The target was L1c from Saccharomycetales.

Target sequence: MKKQKIVRSLTVDVTSPTENGVFDPASYSKYLIDHIKVDGAVGNLGKAIEVTEDGSIVTVVATAKFSGKYLKYLTKKYLKKNQLRDWIRFISIRQNQYKLVFYQVTPEEADEDEDEE

Starting binder sequence: DEDEEARRIIERIMKIVRRLYLRFMRRYLRNKDMDEETRRIMRRLLRRIRRIAIELEEYLKRTKASEEIKKQMRIIIRLINNLIEEMEEILNQ

A model of the two together, with the target as the first chain:
Amino acid sequence: MKKQKIVRSLTVDVTSPTENGVFDPASYSKYLIDHIKVDGAVGNLGKAIEVTEDGSIVTVVATAKFSGKYLKYLTKKYLKKNQLRDWIRFISIRQNQYKLVFYQVTPEEADEDEDEE
Amino acid sequence: DEDEEARRIIERIMKIVRRLYLRFMRRYLRNKDMDEETRRIMRRLLRRIRRIAIELEEYLKRTKASEEIKKQMRIIIRLINNLIEEMEEILNQ
């Protein structure tokens, strides 16, 4: 197996919100394409960053510097823009593999909210 | 501007729905025996969310906001309806 120069592949599994009808992978992919900065400029992806979606898996392939932290930041911005930030979390499954999941209320979380009321 | 008005309405609705849904779930998780008083409170919270869904659907029919905003509203309505289904299932047990 041959490997080229440093290439990072980061995936975001958006299956859950997509199957619930509240998330559009194509819209999310376009947002990433439009907002990723390369050399300080948006819309400057060239060959350094490629964003693809295959069904409900969105992949960012980067030969330029691109971190999971930056992907999380952009994803949170997208969710906020679409009024979903309080309903959907971006979580790490393992290195370079992420997932969007719905918030789940737990007994401890419910107790905290009641104390505020 | 029509789009800004719609965005503000969506934002406010999502905060209210979240608060009502969390109050519903809090009552359920703390009182899984679901005595009659708990069920009454939970039904009232569900009715409020149902009313919000109906009102948002009516607003969608009348608004002159862009198609981008209308698509967002349809997604929000679907999210609210999914919550209503979950809440109904809980109350039917």
């Amino acid at each position: 197996m041959k490997k080229q120069k440093i290439v990072r592949s980061l995936t975001v599994d958006v299956t859950s919100p997509t199957e619930n009808g509240v998330f559009d992978p194509a819209s999310y992919s376009k947002y990433l394409i439009d907002h990723i900065k390369v050399d300080g400029a948006v819309g400057n992806l060239g060959k350094a960053i490629e964003v693809t979606e295959d069904g409900s898996i969105v992949t960012v392939v980067a030969t330029a510097k691109f971190s999971g932290k930056y992907l999380k930041y952009l994803t949170k911005k997208y969710l906020k823009k679409n009024q979903l930030r309080d309903w959907i979390r971006f979580i790490s499954i393992r290195q370079n593999q992420y997932k969007l999941v719905f918030y789940q209320v737990t007994p401890e979380e419910a107790d905290e909210d009641e104390d505020e009321e | 501007d029509e789009d800004e008005e719609a965005r503000r309405i969506i934002e406010r609705i999502m905060k209210i729905v979240r608060r009502l849904y969390l109050r519903f779930m809090r009552r359920y998780l703390r009182n899984k025996d679901m005595d009659e008083e708990t069920r009454r409170i939970m039904r009232r919270l569900l009715r409020r969310i149902r009313r919000i869904a109906i009102e948002l659907e009516e607003y969608l029919k009348r608004t002159k906001a862009s198609e981008e905003i209308k698509k967002q509203m349809r997604i929000i309505i679907r999210l609210i309806n999914n919550l209503i289904e979950e809440m109904e299932e809980i109350l039917n047990q």

All structures and binding outcomes described here were predicted by computation, and none was measured in an assay.

## Variant 1: R78N

As a result of R78N, predicted affinity increased. In the binder's third helix, R78 had lain against the target's G21 and hydrogen-bonded to its backbone. N78 kept the bond while giving up the wider contact. A short amide may reach this backbone at less cost than a long, flexible arginine. The variant became the incumbent, the best design so far and the base for further swaps.

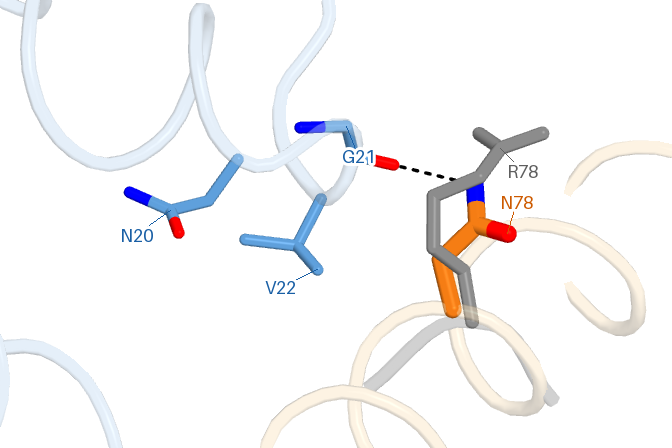
R78N beside the target's N20, G21 and V22, with the old side chain gray, the new one orange and target residues blue. These views use one predicted model apiece and draw its polar contacts as dashes; the text goes by what most predictions agree on, which may be fewer bonds.

## Variant 2: R7H and Q72H

For R7H with Q72H, the computed verdict on binding was favorable. In the first helix, R7 had lacked a lasting partner, whereas H7 hydrogen-bonded to the target's Q83. In the third, Q72 had only grazed the target's K81, N82 and Q83. H72 settled against the target's N82 and formed hydrogen bonds to it, backbone included, and to Q83.

Histidine can donate or accept hydrogen bonds, which probably suited these amides, though either swap could have supplied the gain. Both were carried forward, despite the binder's L29 losing touch with the target's T106.

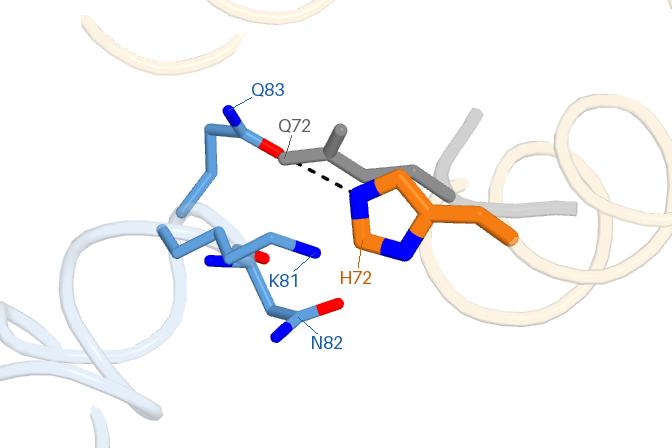
Q72H beside the target's K81, N82 and Q83.

## Variant 3: N82D

All told, the N82D variant was predicted to bind far more weakly than the incumbent. The binder's N82, in the third helix, had hydrogen-bonded to the backbone of the target's N20, but D82 merely brushed N20 and V22. Aspartate has nearly the shape of asparagine, yet carries a charge and lacks the amide hydrogen-bond donor. Either difference could explain the loss.

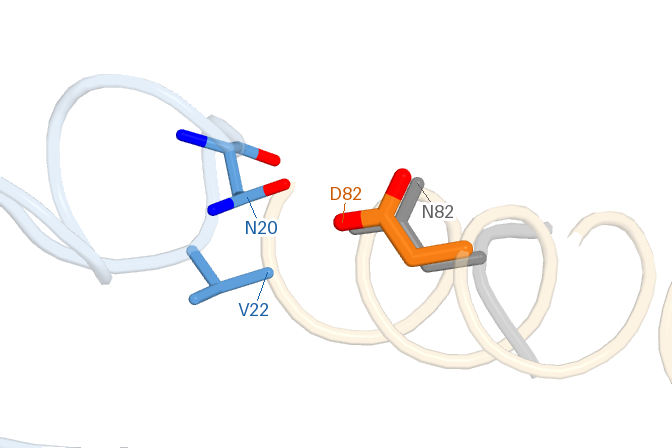
N82D beside the target's N20 and V22.

## Variant 4: M14Y, R19K and M25N

The binder with M14Y, R19K and M25N fell far short of the incumbent in predicted binding, and could not be placed reliably on the target. Along the first helix, M14 had rested against the target's Q83 and W87, M25 had met V105, and R19 had skimmed E114 and E116. Tyrosine may have crowded W87, or polar asparagine may have been a poor partner for V105, but the swaps could not be judged separately.

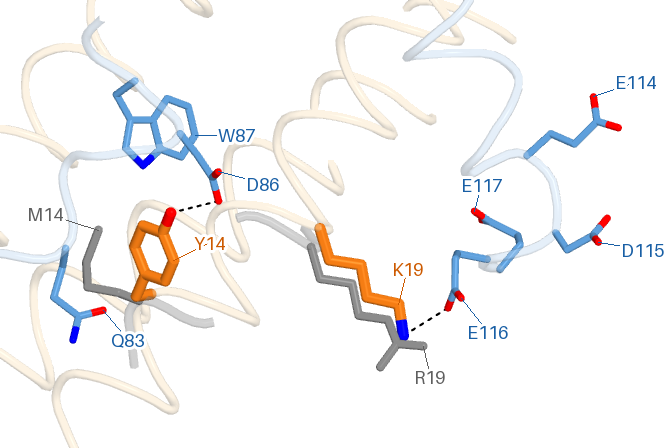
M14Y and R19K with the target's Q83, D86, W87 and E114 through E117.

## Variant 5: L29Y and H72Y

After L29Y and H72Y, modelled affinity was sharply reduced. The first helix's L29 had touched the target's V105 and A110, while Y29 touched P107 and A110. Y72 retained the bond to the backbone of the target's N82 but lost histidine's other hydrogen bonds to that residue and Q83. The binder's L79 also parted from the target's V22. The larger rings may have shifted the helices, with neither swap clearly to blame.

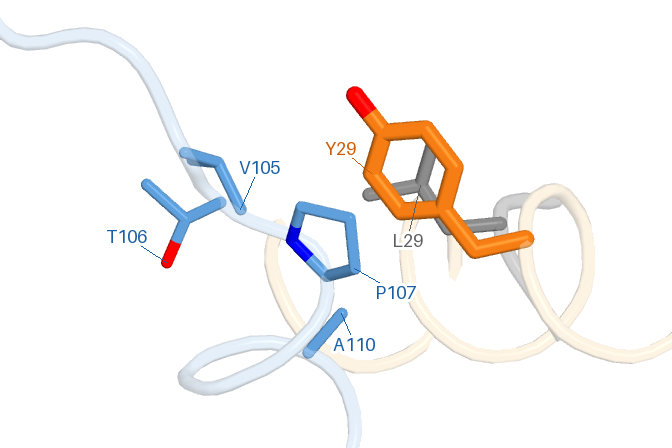
L29Y beside the target's V105, T106, P107 and A110.

## Variant 6: R18E and R23M

Computed against the incumbent, R18E with R23M was strongly negative for binding, and gave no dependable bound arrangement. In the first helix, R18 had lain against the target's D86 and W87, while R23 had no regular partner. Glutamate at 18 may have been repelled by D86. Both swaps also made the binder less positive, plausibly a handicap near the target's acidic tail.

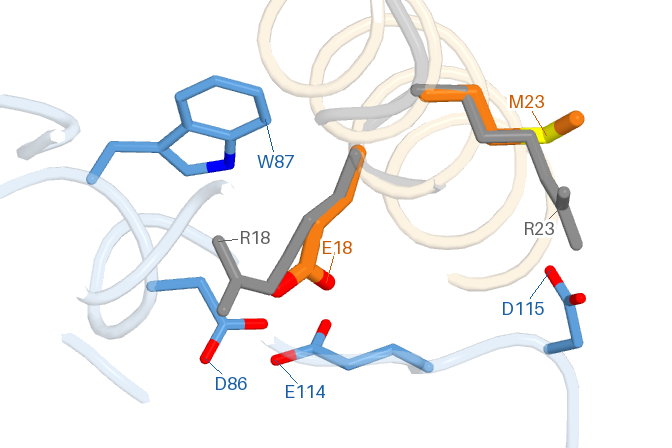
R18E and R23M laid onto the earlier design's pose, with the target's D86, W87, E114 and D115.

## Variant 7: I75Q and N82V

With I75Q and N82V, predicted affinity rose. Both sites lay in the binder's third helix. Q75 preserved isoleucine's contact with the target's V22, and V82 traded the backbone hydrogen bond for a close fit against the target's N20. Elsewhere, the binder's R30 gained a salt bridge to the target's D111.

The hydrogen bond at 82 was therefore dispensable in this setting, perhaps because a compact nonpolar group filled the space well. Neither swap was tested alone, and both entered the incumbent.

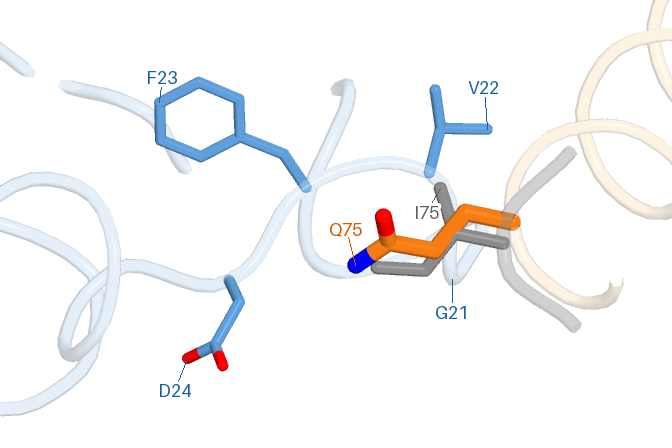
I75Q beside the target's G21, V22, F23 and D24.

## Variant 8: V17A and V82I

For V17A with V82I, the predicted verdict on binding was distinctly unfavorable. Shortening V17 in the first helix removed its contact with the target's W87. I82 kept N20 and also reached the target's F102, while the binder's R26 lost its hydrogen bond to the backbone of the target's A110. Uncovering the tryptophan may have been costly, although isoleucine could also have been too large for its site.

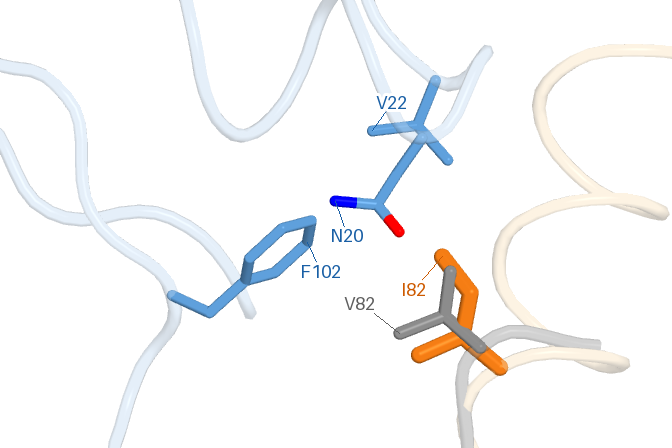
V82I beside the target's N20, V22 and F102.

## Variant 9: M14L, L29F and M73I

Overall, the variant with M14L, L29F and M73I was predicted to bind more strongly. L29 had by now only skimmed the target's V105, T106, P107 and A110, but F29 sat firmly against them. L14 kept methionine's contact with the target's W87 and added Q83. Position 73, in the third helix, had no lasting contact before or after.

The binder's H7 gained a backbone hydrogen bond to Q83, while its Y21 left W87 and its H72 lost the bond to the backbone of the target's N82. A broad nonpolar ring covering the V105 to A110 patch was a plausible source of the gain, though it was not isolated. All three swaps joined the incumbent.

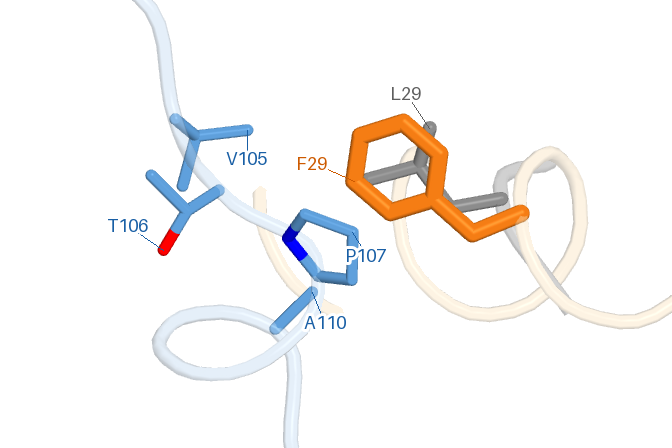
L29F beside the target's V105, T106, P107 and A110.

## Variant 10: I9V, D35P and K61A

The binder with I9V, D35P and K61A roughly matched the incumbent in predicted binding. These sites, in the first helix, a loop and the second helix respectively, did not engage the target before or after. A salt bridge appeared between the binder's R18 and the target's D113 without evident benefit, and the incumbent stood.

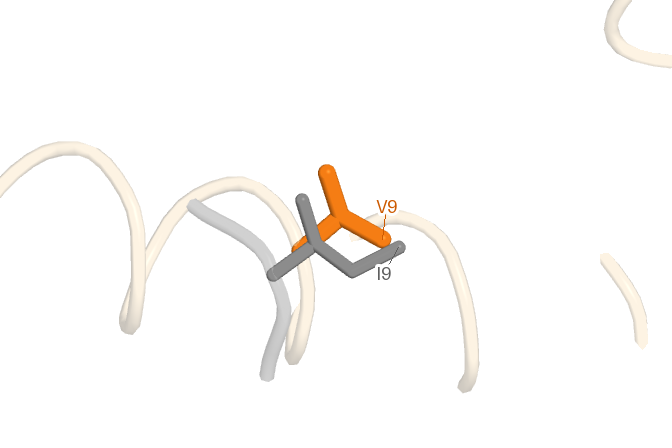
I9V, with no target residue near enough to be drawn.

## Variant 11: R26N and F29S

After R26N and F29S, expected affinity was reduced. The binder's R26 had leaned on the target's A110, a contact that N26 did not maintain. S29 kept only P107 from the patch that phenylalanine had covered, and H7 lost its backbone bond to the target's Q83. The short polar side chains probably left this end of the first helix with too little reach.

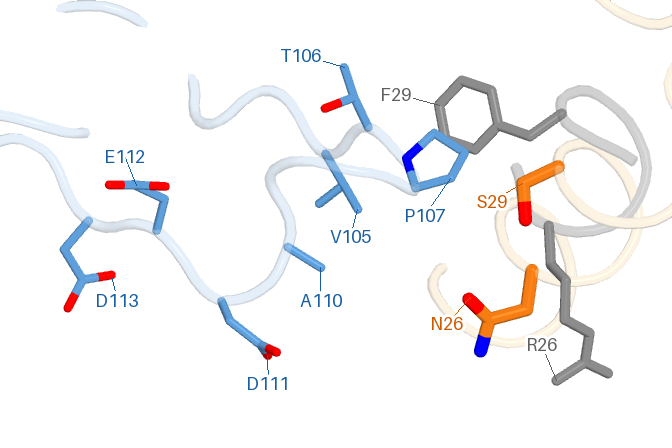
R26N and F29S with the target's V105, T106, P107 and A110 through D113.

## Variant 12: R19F and V82E

Computed against the incumbent, R19F with V82E was heavily negative for binding. The binder's position 19 had no persistent partner in either form. V82 had nestled against the target's N20 and F102, whereas E82 retained only N20. Together with N82D, this suggested that negative charge was unwelcome here, although R19F may have contributed.

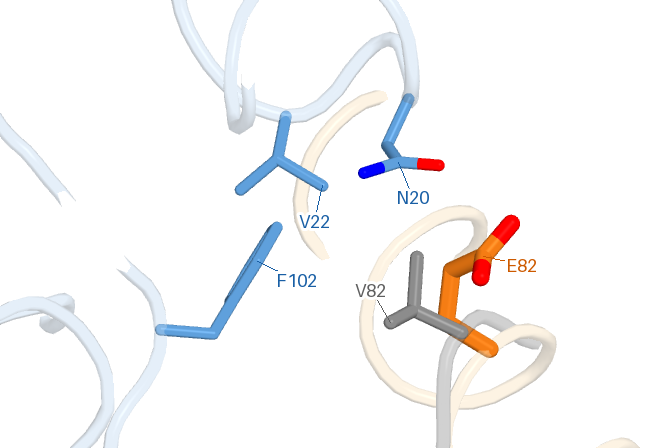
V82E beside the target's N20, V22 and F102.

## Variant 13: F29A, V82A and E86N

As a result of F29A, V82A and E86N, predicted affinity dropped steeply. A29 lost the whole V105 to A110 patch on the target, and A82 lost F102 and scarcely reached N20. The third helix's position 86 stayed clear of the target. Stripping nonpolar bulk from both contacting helices at once was the likeliest cause.

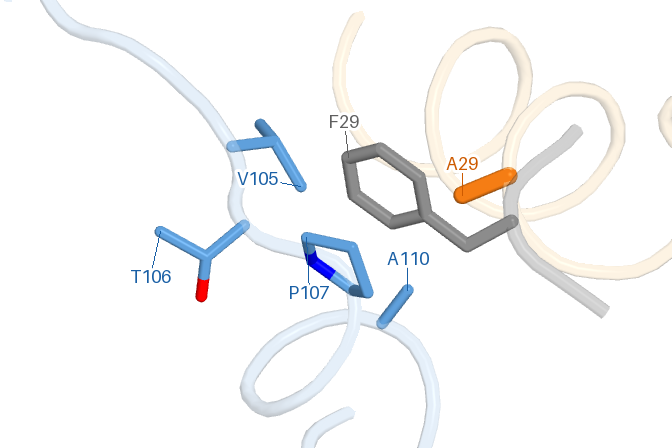
F29A beside the target's V105, T106, P107 and A110.

## Variant 14: R47Q and K61A

For R47Q with K61A, the modelled verdict on binding was neutral. Both sites lay in the binder's second helix, with no sustained target contact before or after, so their positive charges appeared to matter little. The swaps were not kept.

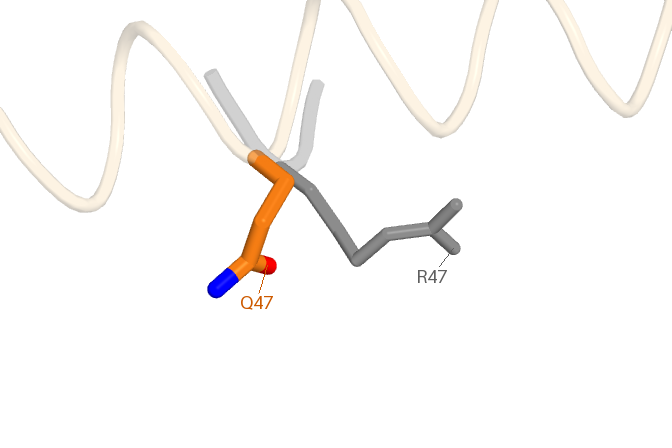
R47Q, with no target residue close enough to show.

## Variant 15: A6G and R50K

All told, the variant with A6G and R50K was predicted to bind about as well as the incumbent. Neither site, in the first and second helices respectively, engaged the target. The binder's H7 and H72 lost hydrogen bonds to the target's Q83, while H72 regained one to the backbone of the target's N82. These changes may have offset each other, and the incumbent remained.

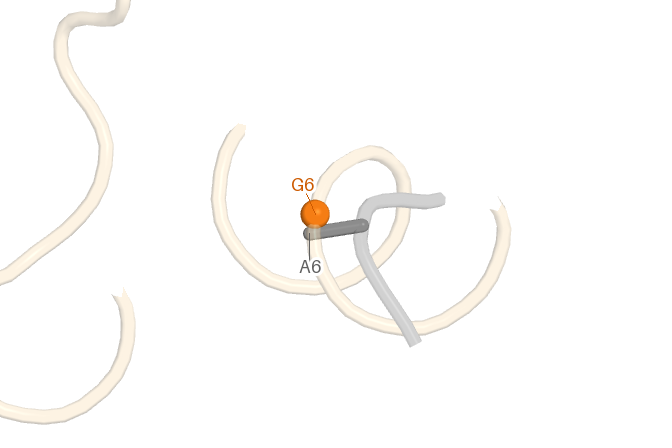
A6G, with no target residue within drawing range.

## Variant 16: E89A

The binder with E89A was about level with the incumbent in computed binding. Near the end of the third helix, neither glutamate nor alanine held any contact with the target, which probably explained the indifference. The swap was set aside.

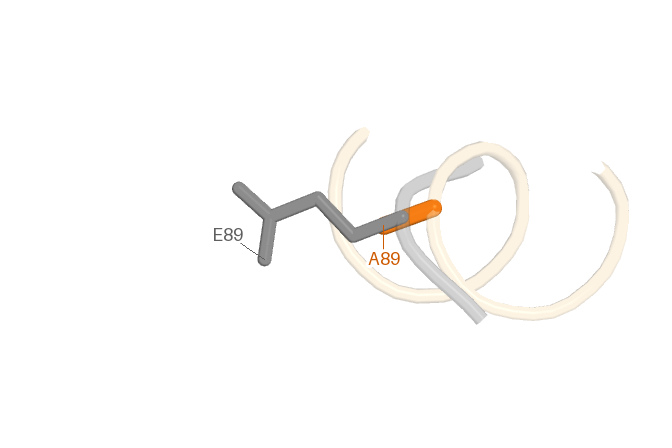
E89A, with no target residue nearby to draw.

## Variant 17: L79Q

After L79Q, predicted affinity was greatly reduced, and the binder's placement became uncertain. From the third helix, L79 had fitted against the target's V22, W87 and F102. Glutamine would bring an amide into this hydrophobic cluster, probably with little to replace its hydrogen bonds to water. As a lone swap, it tied the loss directly to position 79.

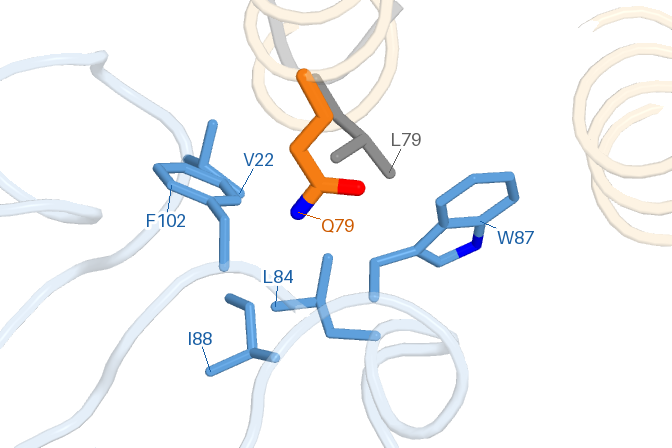
L79Q laid onto the earlier design's pose, with the target's V22, L84, W87, I88 and F102.

## Variant 18: H7T and L79F

Computed against the incumbent, H7T with L79F was strongly negative for binding, again without a trustworthy bound arrangement. The binder's H7 had rested against the target's Q83 and made a backbone hydrogen bond with it, and threonine may have fitted less well. Phenylalanine kept position 79 nonpolar but may have been too bulky for the space among the target's V22, W87 and F102. Either swap could have been responsible.

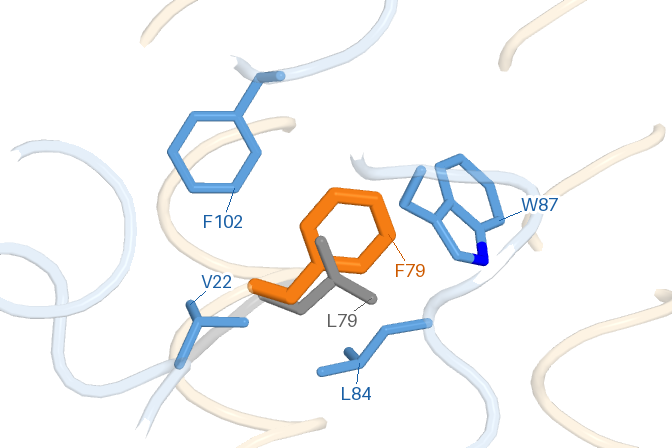
L79F laid onto the earlier design's pose, with the target's V22, L84, W87 and F102.

## The resulting design

Variant 9 was the best overall, carrying R7H, M14L, L29F, Q72H, M73I, I75Q, R78N and N82V. It was predicted to bind far better than the starting design, with a confidently modelled interface.

Final binder sequence: DEDEEAHRIIERILKIVRRLYLRFMRRYFRNKDMDEETRRIMRRLLRRIRRIAIELEEYLKRTKASEEIKKHIRQIINLINVLIEEMEEILNQ

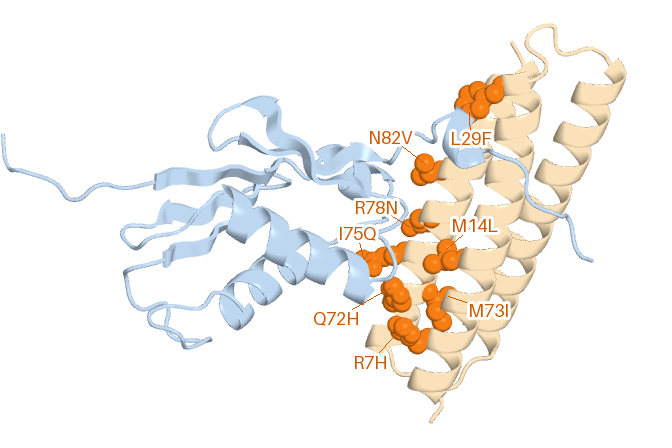
The whole final complex, with the target pale blue, the binder pale orange and side chains that differ from the start as orange spheres.

The predictions favored a nonpolar center built from the binder's first and third helices. L79 met the target's V22, W87 and F102, while L14, R18 and L83 also lay against W87, and the compact V82 met N20 and F102. Along the first helix, Y21 and L22 met the target's V105, the long R26 reached A110, and the broad ring of F29 covered V105 to A110.

Around this center, the favored side chains were mostly polar. The binder's N78 bonded to the backbone of the target's G21, Q75 touched V22, and K71 paired with D24. H7 and H72 hydrogen-bonded to the target's Q83, which I10 also touched.

The clearest things to avoid, both shown by lone swaps, were glutamine at binder position 79 and aspartate at 82. Combined swaps argued less directly against phenylalanine at 79, glutamate at 18 or 82, tyrosine at 14, 29 or 72, and small side chains at 17, 26, 29 or 82. Swaps confined to sites away from the interface left predicted binding about the same.